The starting design was an antibody Fv with no reliably predicted position on its target, a protease propeptide/inhibitor from Russulaceae (possibly a single domain of that protein). All structures and binding effects described here were computed, and none was measured.

Target sequence: MAPITYKDKRYTIVFKNEVTEETVVKYMTDVVDAGGRLTQTYDWFLNGFCAAIPELHLQLLKSNNEIDYIEPEGLPKRL

Starting design: VH: QVQLVETGGGLVQPGGSLRLSCEASEISDDENFLTWVRQAPGKGLEWVSLINKDGQTYLSDSLKGRFTVSRDNSKNTMNLEMNSLRAGDTAVYYCARLTRGSGFQLTVWGQGTTVTVSS VL: AIQLTQSPSSLSASVGDRVTITCQATHDFFLPINWYQQKPGKAPKLLIYDEDDLITGVPSRFSGSGFGTTFTFTISSLQPEDIATYFCHQNFYRHSIFGPGTKVEIK

Predicted structure:
């Protein structure tokens, strides 16, 4: 069993305001199916999620017009 | 380090109203994601609500319509207005800080304020 | 509905025993789990975040692990001050969810 590590490169994926929860969950599923790992979801202040994302899948996400922006994420500030 | 202090708990009759406040000792944009979590006597923890720095609010589905969360950034406070209170709302109400990170951790907790709903 | 379960619901063990608590998520996403300790009459305290990372100052006898939707919390050598209820916690989109807790006591 491989350990889960949050040190893989992580990204915050933020969707345009009109993108529905159903669609966001589909993107989350696609990331997992591509071998990524969700690290958190942001619906509380941003419509989106944070994940460790395989590079090939990240490039596919970058071309998608439902996404508002993608931003690299670092380690938590308080650790 | 940030400290959180809850006030406003007390004894109230069913159908009554109560306002809880959580005062934070310091503020920064990265540290202003405040939450309410409650714990009924002898029970586990239940998330109640969150308010972000922009004033957007999120509540547990079961509490929508009865509870309202708000924030006063000038006073570093978050408020929980509770209406139409029921016996099932009896609990210790904790204020906690949600820290950004891989899993969103509740890193700082207040001491709690007790709400008792009883005739 | 998205839920976390914990087993056992309670346990009694001797000082020095190894204690293991399991948390199980009902969904298929590989989201991280946090672990909290709550001593009687006190607020919860975060011990472990992201399955296996200890908060600074938490004794090394505490550890966590996880894979998929199953997560384990371990106290390698139970001490008297470890009497508490332990909760797992996860966030998924619009849900912040706690497990029901595991009460740990000394025999």
């Amino acid at each position: 069993m491989a350990p889960i590590t949050y040190k893989d490169k992580r990204y915050t994926i933020v969707f345009k305001n009109e993108v529905t929860e159903e669609t966001v969950v589909k993107y989350m599923t696609d990331v997992v199916d591509a071998g990524g790992r969700l690290t958190q979801t942001y619906d509380w202040f941003l419509n989106g999620f944070c994940a460790a994302i395989p590079e090939l899948h990240l490039q596919l996400l970058k071309s998608n017009n439902e996404i508002d922006y993608i931003e690299p994420e670092g380690l938590p500030k308080r650790l | 380090q940030v400290q959180l202090v809850e006030t406003g708990g007390g004894l109230v009759q069913p159908g009554g109203s109560l306002r809880l406040s959580c005062e934070a000792s310091e503020i920064s944009d990265d540290e202003n994601f405040l939450t309410w979590v409650r714990q009924a006597p002898g029970k586990g923890l239940e998330w109640v609500s969150l308010i972000n720095k922009d004033g957007q609010t999120y509540l547990s589905d079961s509490l929508k319509g009865r509870f309202t969360v708000s924030r006063d950034n000038s006073k570093n406070t978050m408020n929980l207005e509770m209406n139409s209170l029921r016996a099932g709302d009896t609990a210790v109400y904790y204020c906690a800080r949600l820290t950004r990170g891989s899993g969103f951790q509740l890193t700082v907790w207040g001491q709690g304020t007790t709400v008792t709903v009883s005739s | 509905a998205i839920q976390l379960t914990q087993s056992p619901s309670s346990l009694s063990a001797s000082v020095g025993d190894r204690v293991t608590i399991t948390c199980q998520a009902t969904h298929d996403f590989f989201l991280p789990i946090n672990w909290y300790q709550q001593k009687p009459g006190k607020a919860p305290k975060l011990l472990i975040y992201d399955e296996d990372d200890l908060i600074t100052g938490v004794p090394s006898r505490f550890s966590g692990s996880g894979f998929g939707t199953t997560f384990t919390f371990t106290i390698s050598s139970l001490q008297p001050e470890d009497i508490a209820t332990y909760f797992c916690h996860q966030n998924f989109y619009r849900h912040s969810i706690f497990g029901p807790g595991t009460k740990v006591e000394i025999k």

Binder residues are labelled heavy or light, and numbering runs sequentially along each chain rather than following an antibody scheme.

## Step 1: Heavy 101, light 30 and 52

Heavy p.Gly101Ala in CDR-H3 was combined with light p.Phe30Gly in CDR-L1 and light p.Asp52Thr in CDR-L2. The original residues had no assignable contacts. Relative to the start, these replacements strengthened the predicted association, and the variant became the working design.

Heavy Ala101 grazed target Lys77 and Leu79, light Gly30 grazed target Arg37 and Leu38, and light Thr52 made no consistent contact. Removing a bulky ring may have let CDR-L1 approach the target strand, although no replacement was isolated.

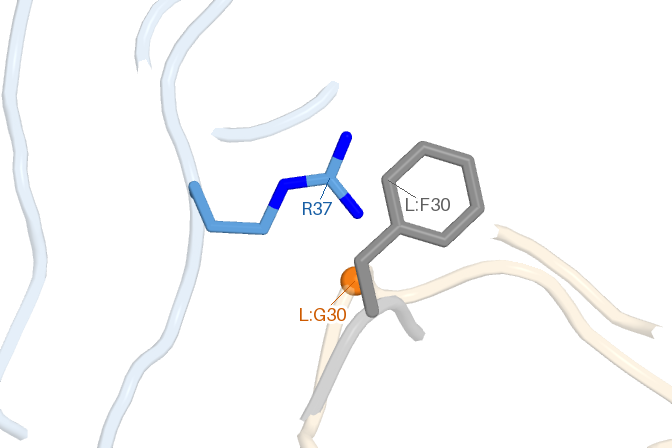
Light p.Phe30Gly beside target Arg37, with the old side chain gray, the new one orange and the target blue. Here and below, any dashes link polar atoms that lie close in one sampled model; a bond that most other predictions lack is treated as absent in the text.

## Step 2: Heavy 52, light 29

Heavy p.Asn52Ser replaced a residue hydrogen-bonded to the backbone of target Trp44, and light p.Phe29Tyr one resting against target Thr29 and Leu38. Tighter binding was computed for the pair, which was carried forward.

Heavy Ser52 had no stable contact, and light Tyr29 only brushed target Val32 and Leu38. Elsewhere, light Asp28 gained a salt bridge to target Arg37, light Gly30 formed a main-chain hydrogen bond with target Leu38, and light Pro32 moved from target Thr39 to Tyr6. Better seating of CDR-L1 plausibly outweighed the heavy-chain packing lost at target Trp44 and Phe45.

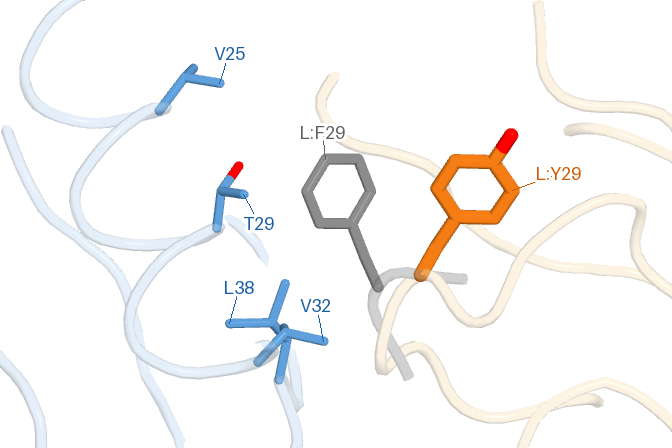
Light p.Phe29Tyr with target Val25, Thr29, Val32 and Leu38.

## Step 3: Heavy 56, light 93

Heavy p.Gln56Lys altered a residue at the edge of target Trp44, while light p.Tyr93Glu removed a ring lying against target Met28 and Thr41. The predicted verdict was greatly reduced binding, and neither was kept.

The variant could not be placed reliably. A carboxylate may have suited this partly nonpolar patch poorly, but the lysine could also have contributed.

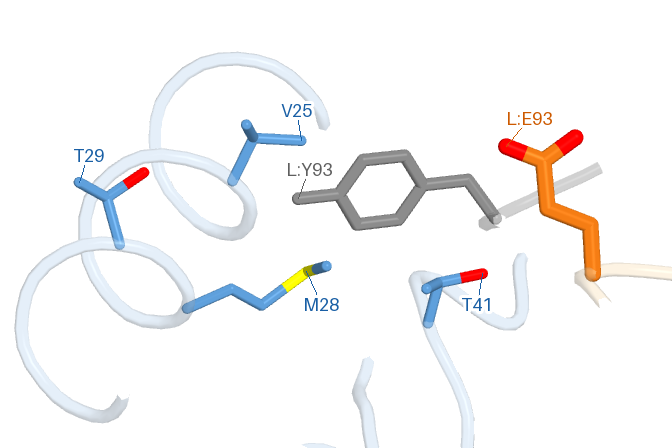
Light p.Tyr93Glu with target Val25, Met28, Thr29 and Thr41.

## Step 4: Heavy 54

Heavy p.Asp54Arg reversed the charge of a CDR-H2 residue that had no persistent target contact. Following this replacement, the modelled complex showed essentially unchanged binding, so the aspartate stayed.

The arginine lay against target Phe45, but this added contact brought no evident benefit.

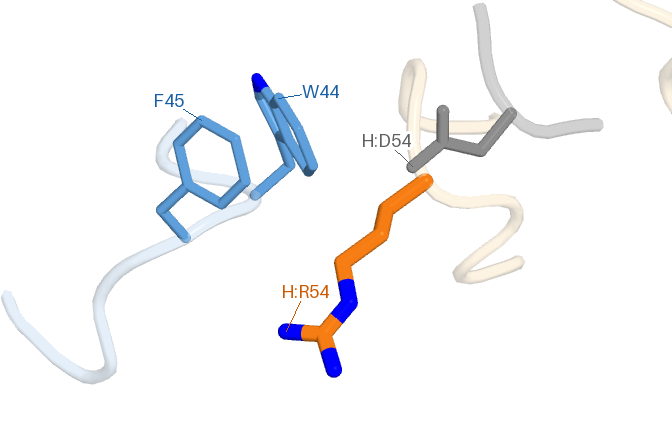
Heavy p.Asp54Arg with target Trp44 and Phe45.

## Step 5: Light 31

Light p.Leu31Thr shortened a CDR-L1 residue that packed against target Leu38 and made a backbone hydrogen bond to target Tyr6. For this binder, the replacement was predicted to help binding greatly, and it entered the working design.

Threonine kept both interactions while the binder shifted on the target. The contacts alone did not explain the gain; a smaller, more polar side chain may have allowed a better overall fit.

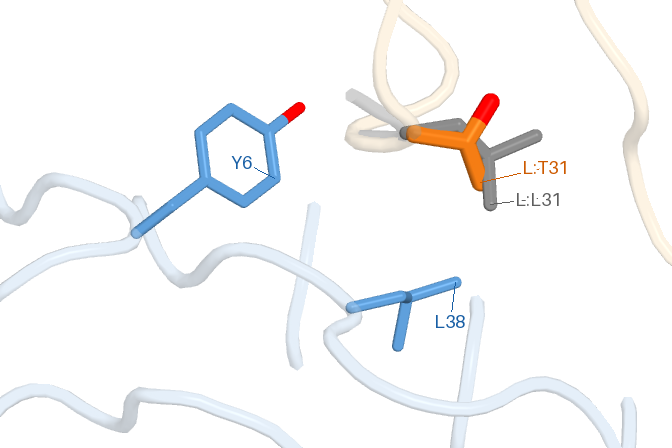
Light p.Leu31Thr with target Tyr6 and Leu38.

## Step 6: Heavy 56, light 49, 56 and 93

Heavy p.Gln56Arg was combined with light p.Tyr49Phe, p.Thr56Asn and p.Tyr93Asn. Heavy Gln56 had rested on target Trp44. Light Tyr49 had packed against target Leu79 and bonded to its backbone, while light Thr56 only grazed it. Light Tyr93 had hydrogen-bonded to target Glu21 and also contacted Val25 and Tyr42. Relative to the working design, the set strengthened the predicted association and was retained.

Heavy Arg56 and light Asn56 preserved the earlier contacts, and light Phe49 kept the packing without the hydrogen bond. Light Asn93 gave up the ring's packing but still bonded to target Glu21 and added a backbone hydrogen bond to Thr41. Heavy Phe33 and Ser52 gained packing along target Asp43 to Phe45. Fuller engagement of this loop probably helped, though the credit could not be divided.

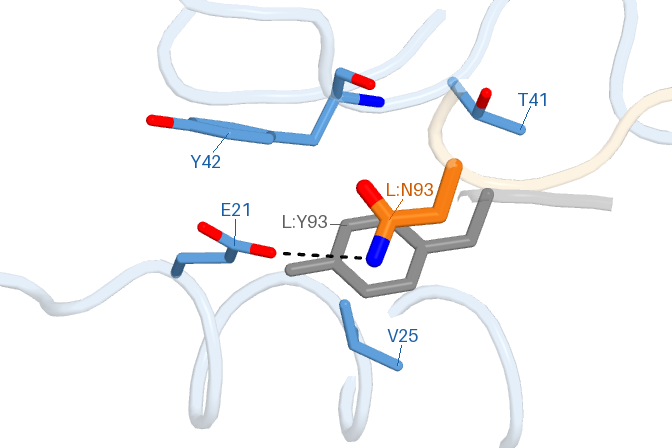
Light p.Tyr93Asn with target Glu21, Val25, Thr41 and Tyr42.

## Step 7: Heavy 100 and 104, light 94

Heavy p.Arg100Lys and p.Phe104Met accompanied light p.Arg94Lys. Heavy Arg100 had formed a salt bridge with target Asp43 and touched Phe45, and heavy Phe104 had covered target Gln40 and Asp43. Light Arg94 had paired with target Glu21 while lying along Tyr42, Asp43 and Trp44. Weaker binding was computed, and the set was discarded.

Both lysines kept their salt bridges but packed less against the target loop, with heavy Lys100 turning to target Gln40. Heavy Met104 found no lasting contact. Side-chain shape therefore seemed to matter in addition to charge.

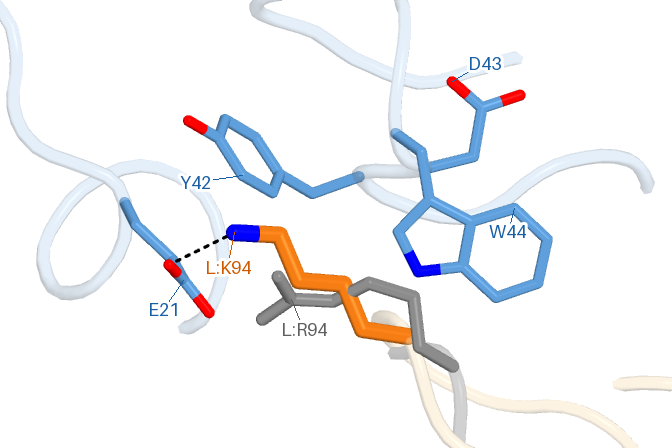
Light p.Arg94Lys with target Glu21, Tyr42, Asp43 and Trp44.

## Step 8: Light 31 and 52

Light p.Thr31Leu restored leucine where threonine contacted target Tyr6 and Leu38, and light p.Thr52Ser trimmed a residue just reaching target Lys7. The predicted verdict was sharply reduced binding, and both threonines remained.

No dependable binding geometry emerged. Step 5 pointed to the leucine as the likelier cause, without excluding the serine.

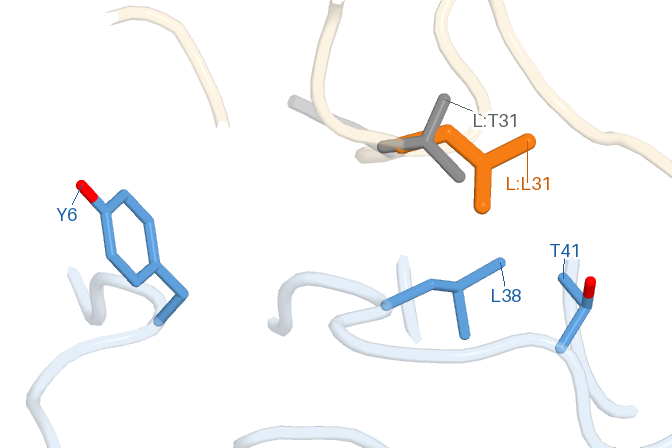
Light p.Thr31Leu with target Tyr6, Leu38 and Thr41.

## Step 9: Heavy 56 and 104, light 28 and 31

Heavy p.Arg56Glu and p.Phe104Asp replaced residues lying on target Trp44 and on Gln40 and Asp43, respectively. Light p.Asp28Met removed the salt-bridge partner of target Arg37, and light p.Thr31Trp enlarged the residue beside target Tyr6 and Leu38. Following these replacements, the modelled complex showed severely impaired binding, and none was adopted.

The binder's position became uncertain. New acidic groups near target Asp43, the missing salt bridge and crowding in CDR-L1 were all plausible causes.

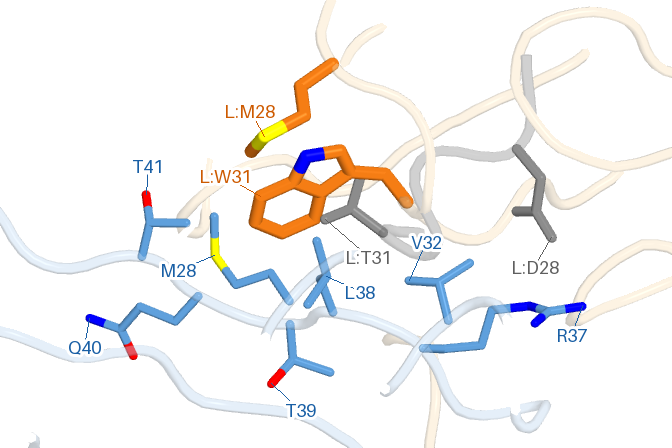
Light p.Thr31Trp and p.Asp28Met with target Met28, Val32 and Arg37 to Thr41.

## Step 10: Heavy 105, light 31 and 93

Heavy p.Gln105Ala was joined by light p.Thr31Leu and p.Asn93Phe. On the target, the glutamine had contacted Leu79, the threonine Tyr6 and Leu38, and the asparagine Glu21 and Thr41. For this binder, the combination was predicted to hinder binding greatly, and it was dropped.

Heavy Ala105 lost contact, light Leu31 lost the bond to target Tyr6, and light Phe93 traded hydrogen bonds for packing against target Glu21, Val24 and Met28. The binder moved, rearranging heavy-chain contacts around target Trp44 and Phe45. The new packing apparently did not offset these disturbances.

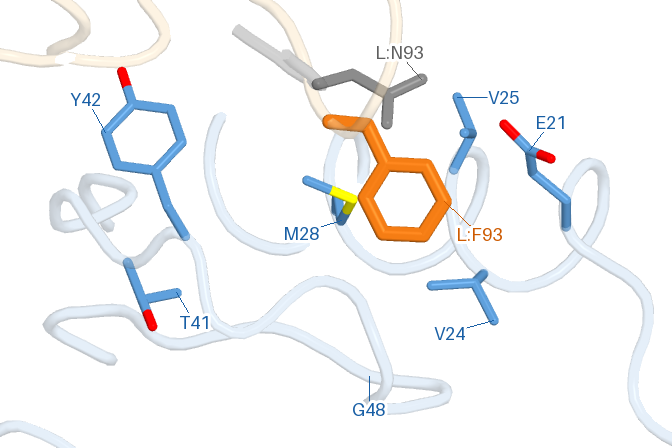
Light p.Asn93Phe with target residues including Glu21, Val24, Met28 and Thr41.

## Step 11: Heavy 102, light 92

Heavy p.Ser102Val changed a residue skimming target Thr39 and Lys77, and light p.Phe92Tyr a ring seated on target Val25, Met28, Leu38 and Thr41. Relative to the working design, the pair did not appreciably alter the predicted association and was not retained.

Heavy Val102 packed against target Thr39, while light Tyr92 kept its target partners except Val25. Either both changes were tolerated or their effects cancelled.

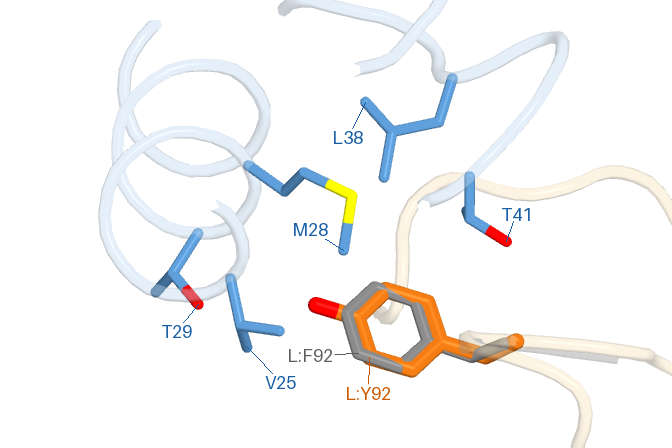
Light p.Phe92Tyr with target Val25, Met28, Thr29, Leu38 and Thr41.

## Step 12: Light 32

Light p.Pro32Leu replaced the CDR-L1 proline lying against target Tyr6. Much weaker binding was computed, and proline was kept.

The variant had no well-defined placement. Proline's compact, rigid ring may have held the loop in the shape needed for its neighbours' backbone hydrogen bonds.

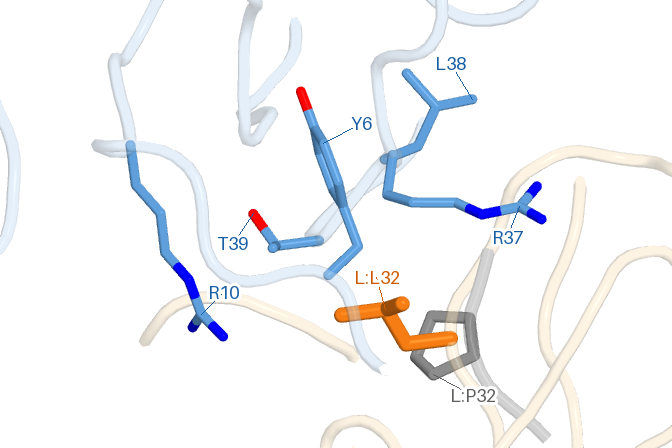
Light p.Pro32Leu with target Tyr6, Arg10, Arg37, Leu38 and Thr39.

## Step 13: Light 31

Light p.Thr31Ile exchanged a hydroxyl for an ethyl group in the residue contacting target Tyr6 and Leu38. The predicted verdict was greatly reduced binding, and the working design stood.

Isoleucine preserved the local contacts, but the binder shifted, separating heavy Phe33 from target Asp43 and heavy Ser52 from target Trp44 and Phe45. Since isoleucine is also beta-branched, threonine's advantage probably lay in its size or hydroxyl.

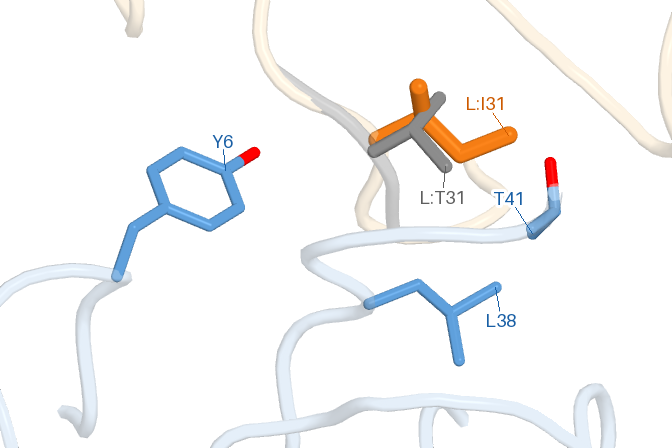
Light p.Thr31Ile with target Tyr6, Leu38 and Thr41.

## Step 14: Heavy 54, 100 and 105

Heavy p.Asp54Trp, p.Arg100Val and p.Gln105Glu were made together. The aspartate by now touched target Phe45, the arginine engaged target Asp43 and Phe45, and the glutamine lay against target Leu79. Following these replacements, the modelled complex showed strongly impaired binding, and the set was rejected.

Heavy Trp54 contacted target Asp43 and Trp44, heavy Val100 merely brushed target Gln40, and heavy Glu105 disengaged. In the shifted complex, heavy Asp29 paired with target Arg78, but heavy Phe33 and Leu50 left target Trp44. Losing this packing and the salt bridge to target Asp43 probably outweighed the gains.

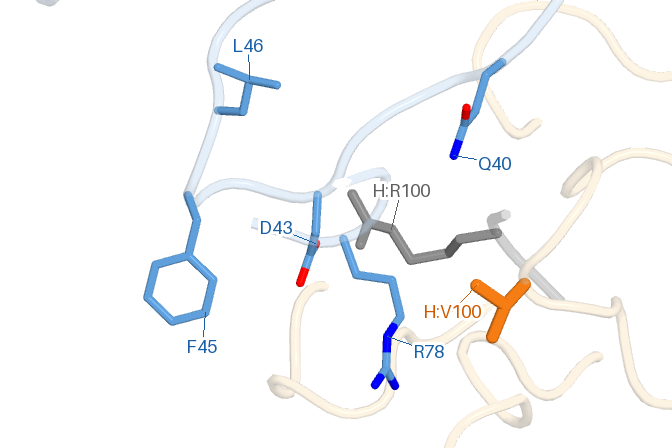
Heavy p.Arg100Val with target Gln40, Asp43, Phe45, Leu46 and Arg78.

## Step 15: Heavy 33 and 103, light 30 and 51

Heavy p.Phe33Tyr and p.Gly103Gln were combined with light p.Gly30Asp and p.Glu51Trp. Heavy Phe33 had covered target Asp43 to Phe45. Heavy Gly103 and light Gly30 had bonded backbone to backbone with target Thr39 and Leu38, respectively, and light Gly30 and Glu51 had hydrogen-bonded to target Tyr6. For this binder, the set was predicted to hinder binding severely, and it was not carried forward.

No trustworthy arrangement was obtained. Side chains at the glycine positions may have blocked the approach to the target strand, although either of the other replacements could have been responsible.

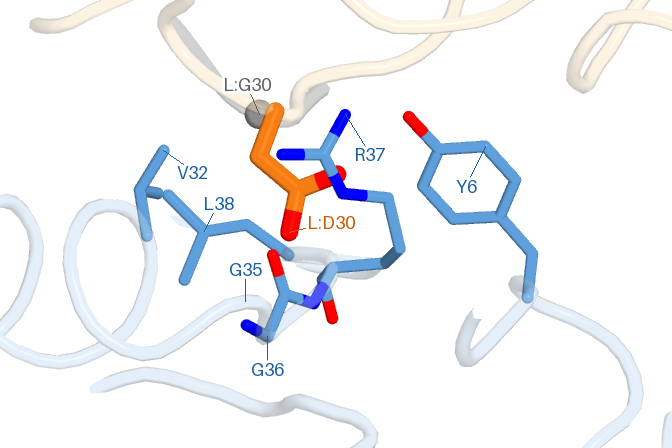
Light p.Gly30Asp, laid onto the earlier design's pose, with target Tyr6, Val32 and Gly35 to Leu38.

## Step 16: Light 31

Light p.Thr31Leu was made alone, at the residue contacting target Tyr6 and Leu38. Relative to the working design, it greatly weakened the predicted association, and threonine was retained.

The local contacts survived and light Asn56 settled against target Leu79, but the binder shifted and lost the same heavy-chain contacts as in step 13. This suggested that light position 31 influenced the seating of the whole Fv.

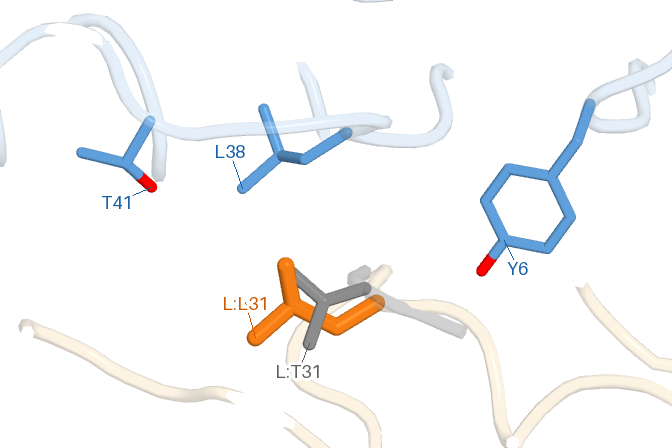
Light p.Thr31Leu beside target Tyr6, Leu38 and Thr41.

## The resulting design

The best design arose in step 6 and had far better predicted binding than the start, with a confidently modelled interface. It carried heavy p.Asn52Ser, p.Gln56Arg and p.Gly101Ala, together with light p.Phe29Tyr, p.Phe30Gly, p.Leu31Thr, p.Tyr49Phe, p.Asp52Thr, p.Thr56Asn and p.Tyr93Asn.

Final sequence: VH: QVQLVETGGGLVQPGGSLRLSCEASEISDDENFLTWVRQAPGKGLEWVSLISKDGRTYLSDSLKGRFTVSRDNSKNTMNLEMNSLRAGDTAVYYCARLTRASGFQLTVWGQGTTVTVSS VL: AIQLTQSPSSLSASVGDRVTITCQATHDYGTPINWYQQKPGKAPKLLIFDETDLINGVPSRFSGSGFGTTFTFTISSLQPEDIATYFCHQNFNRHSIFGPGTKVEIK

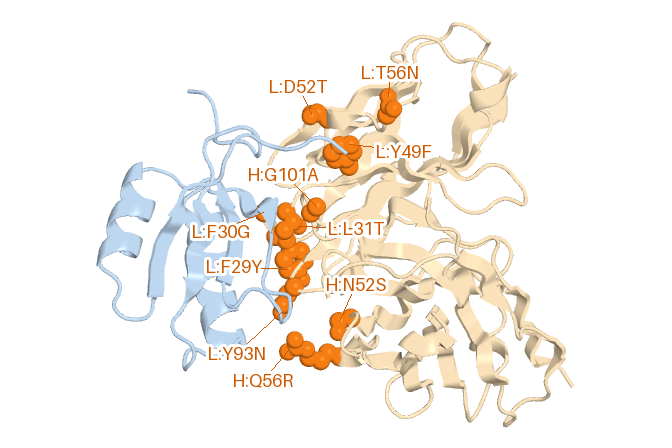
The final complex, with the target pale blue, the binder pale orange and side chains differing from the start as orange spheres.

The predictions favored a compact CDR-L1 against target Tyr6 and Leu38. Light Thr31 and Pro32 had the clearest support, from single replacements. Evidence elsewhere came from contacts and grouped replacements, which favored glycines at light 30 and heavy 103 for backbone pairing with target Leu38 and Thr39.

Around this strand, the preferred model covered target Trp44 and Phe45 with heavy Phe33 and CDR-H2, target Met28 with an aromatic ring at light 92, and target Leu79 with light Phe49, light Ile55 and heavy Gln105. Heavy Phe104 lay across target Gln40 and Asp43. Arginines at heavy 100 and light 94 combined packing with salt bridges to target Asp43 and Glu21, respectively, and polar light Asn93 added hydrogen bonds. Acidic light residues 28, 51 and 53 met target Arg37, Tyr6 and Lys7.

The predictions argued against larger hydrophobic residues at light 31 or 32 and, less certainly, against replacing the interface glycines or salt-bridging arginines, or adding acidic groups near the target's Asp43 loop.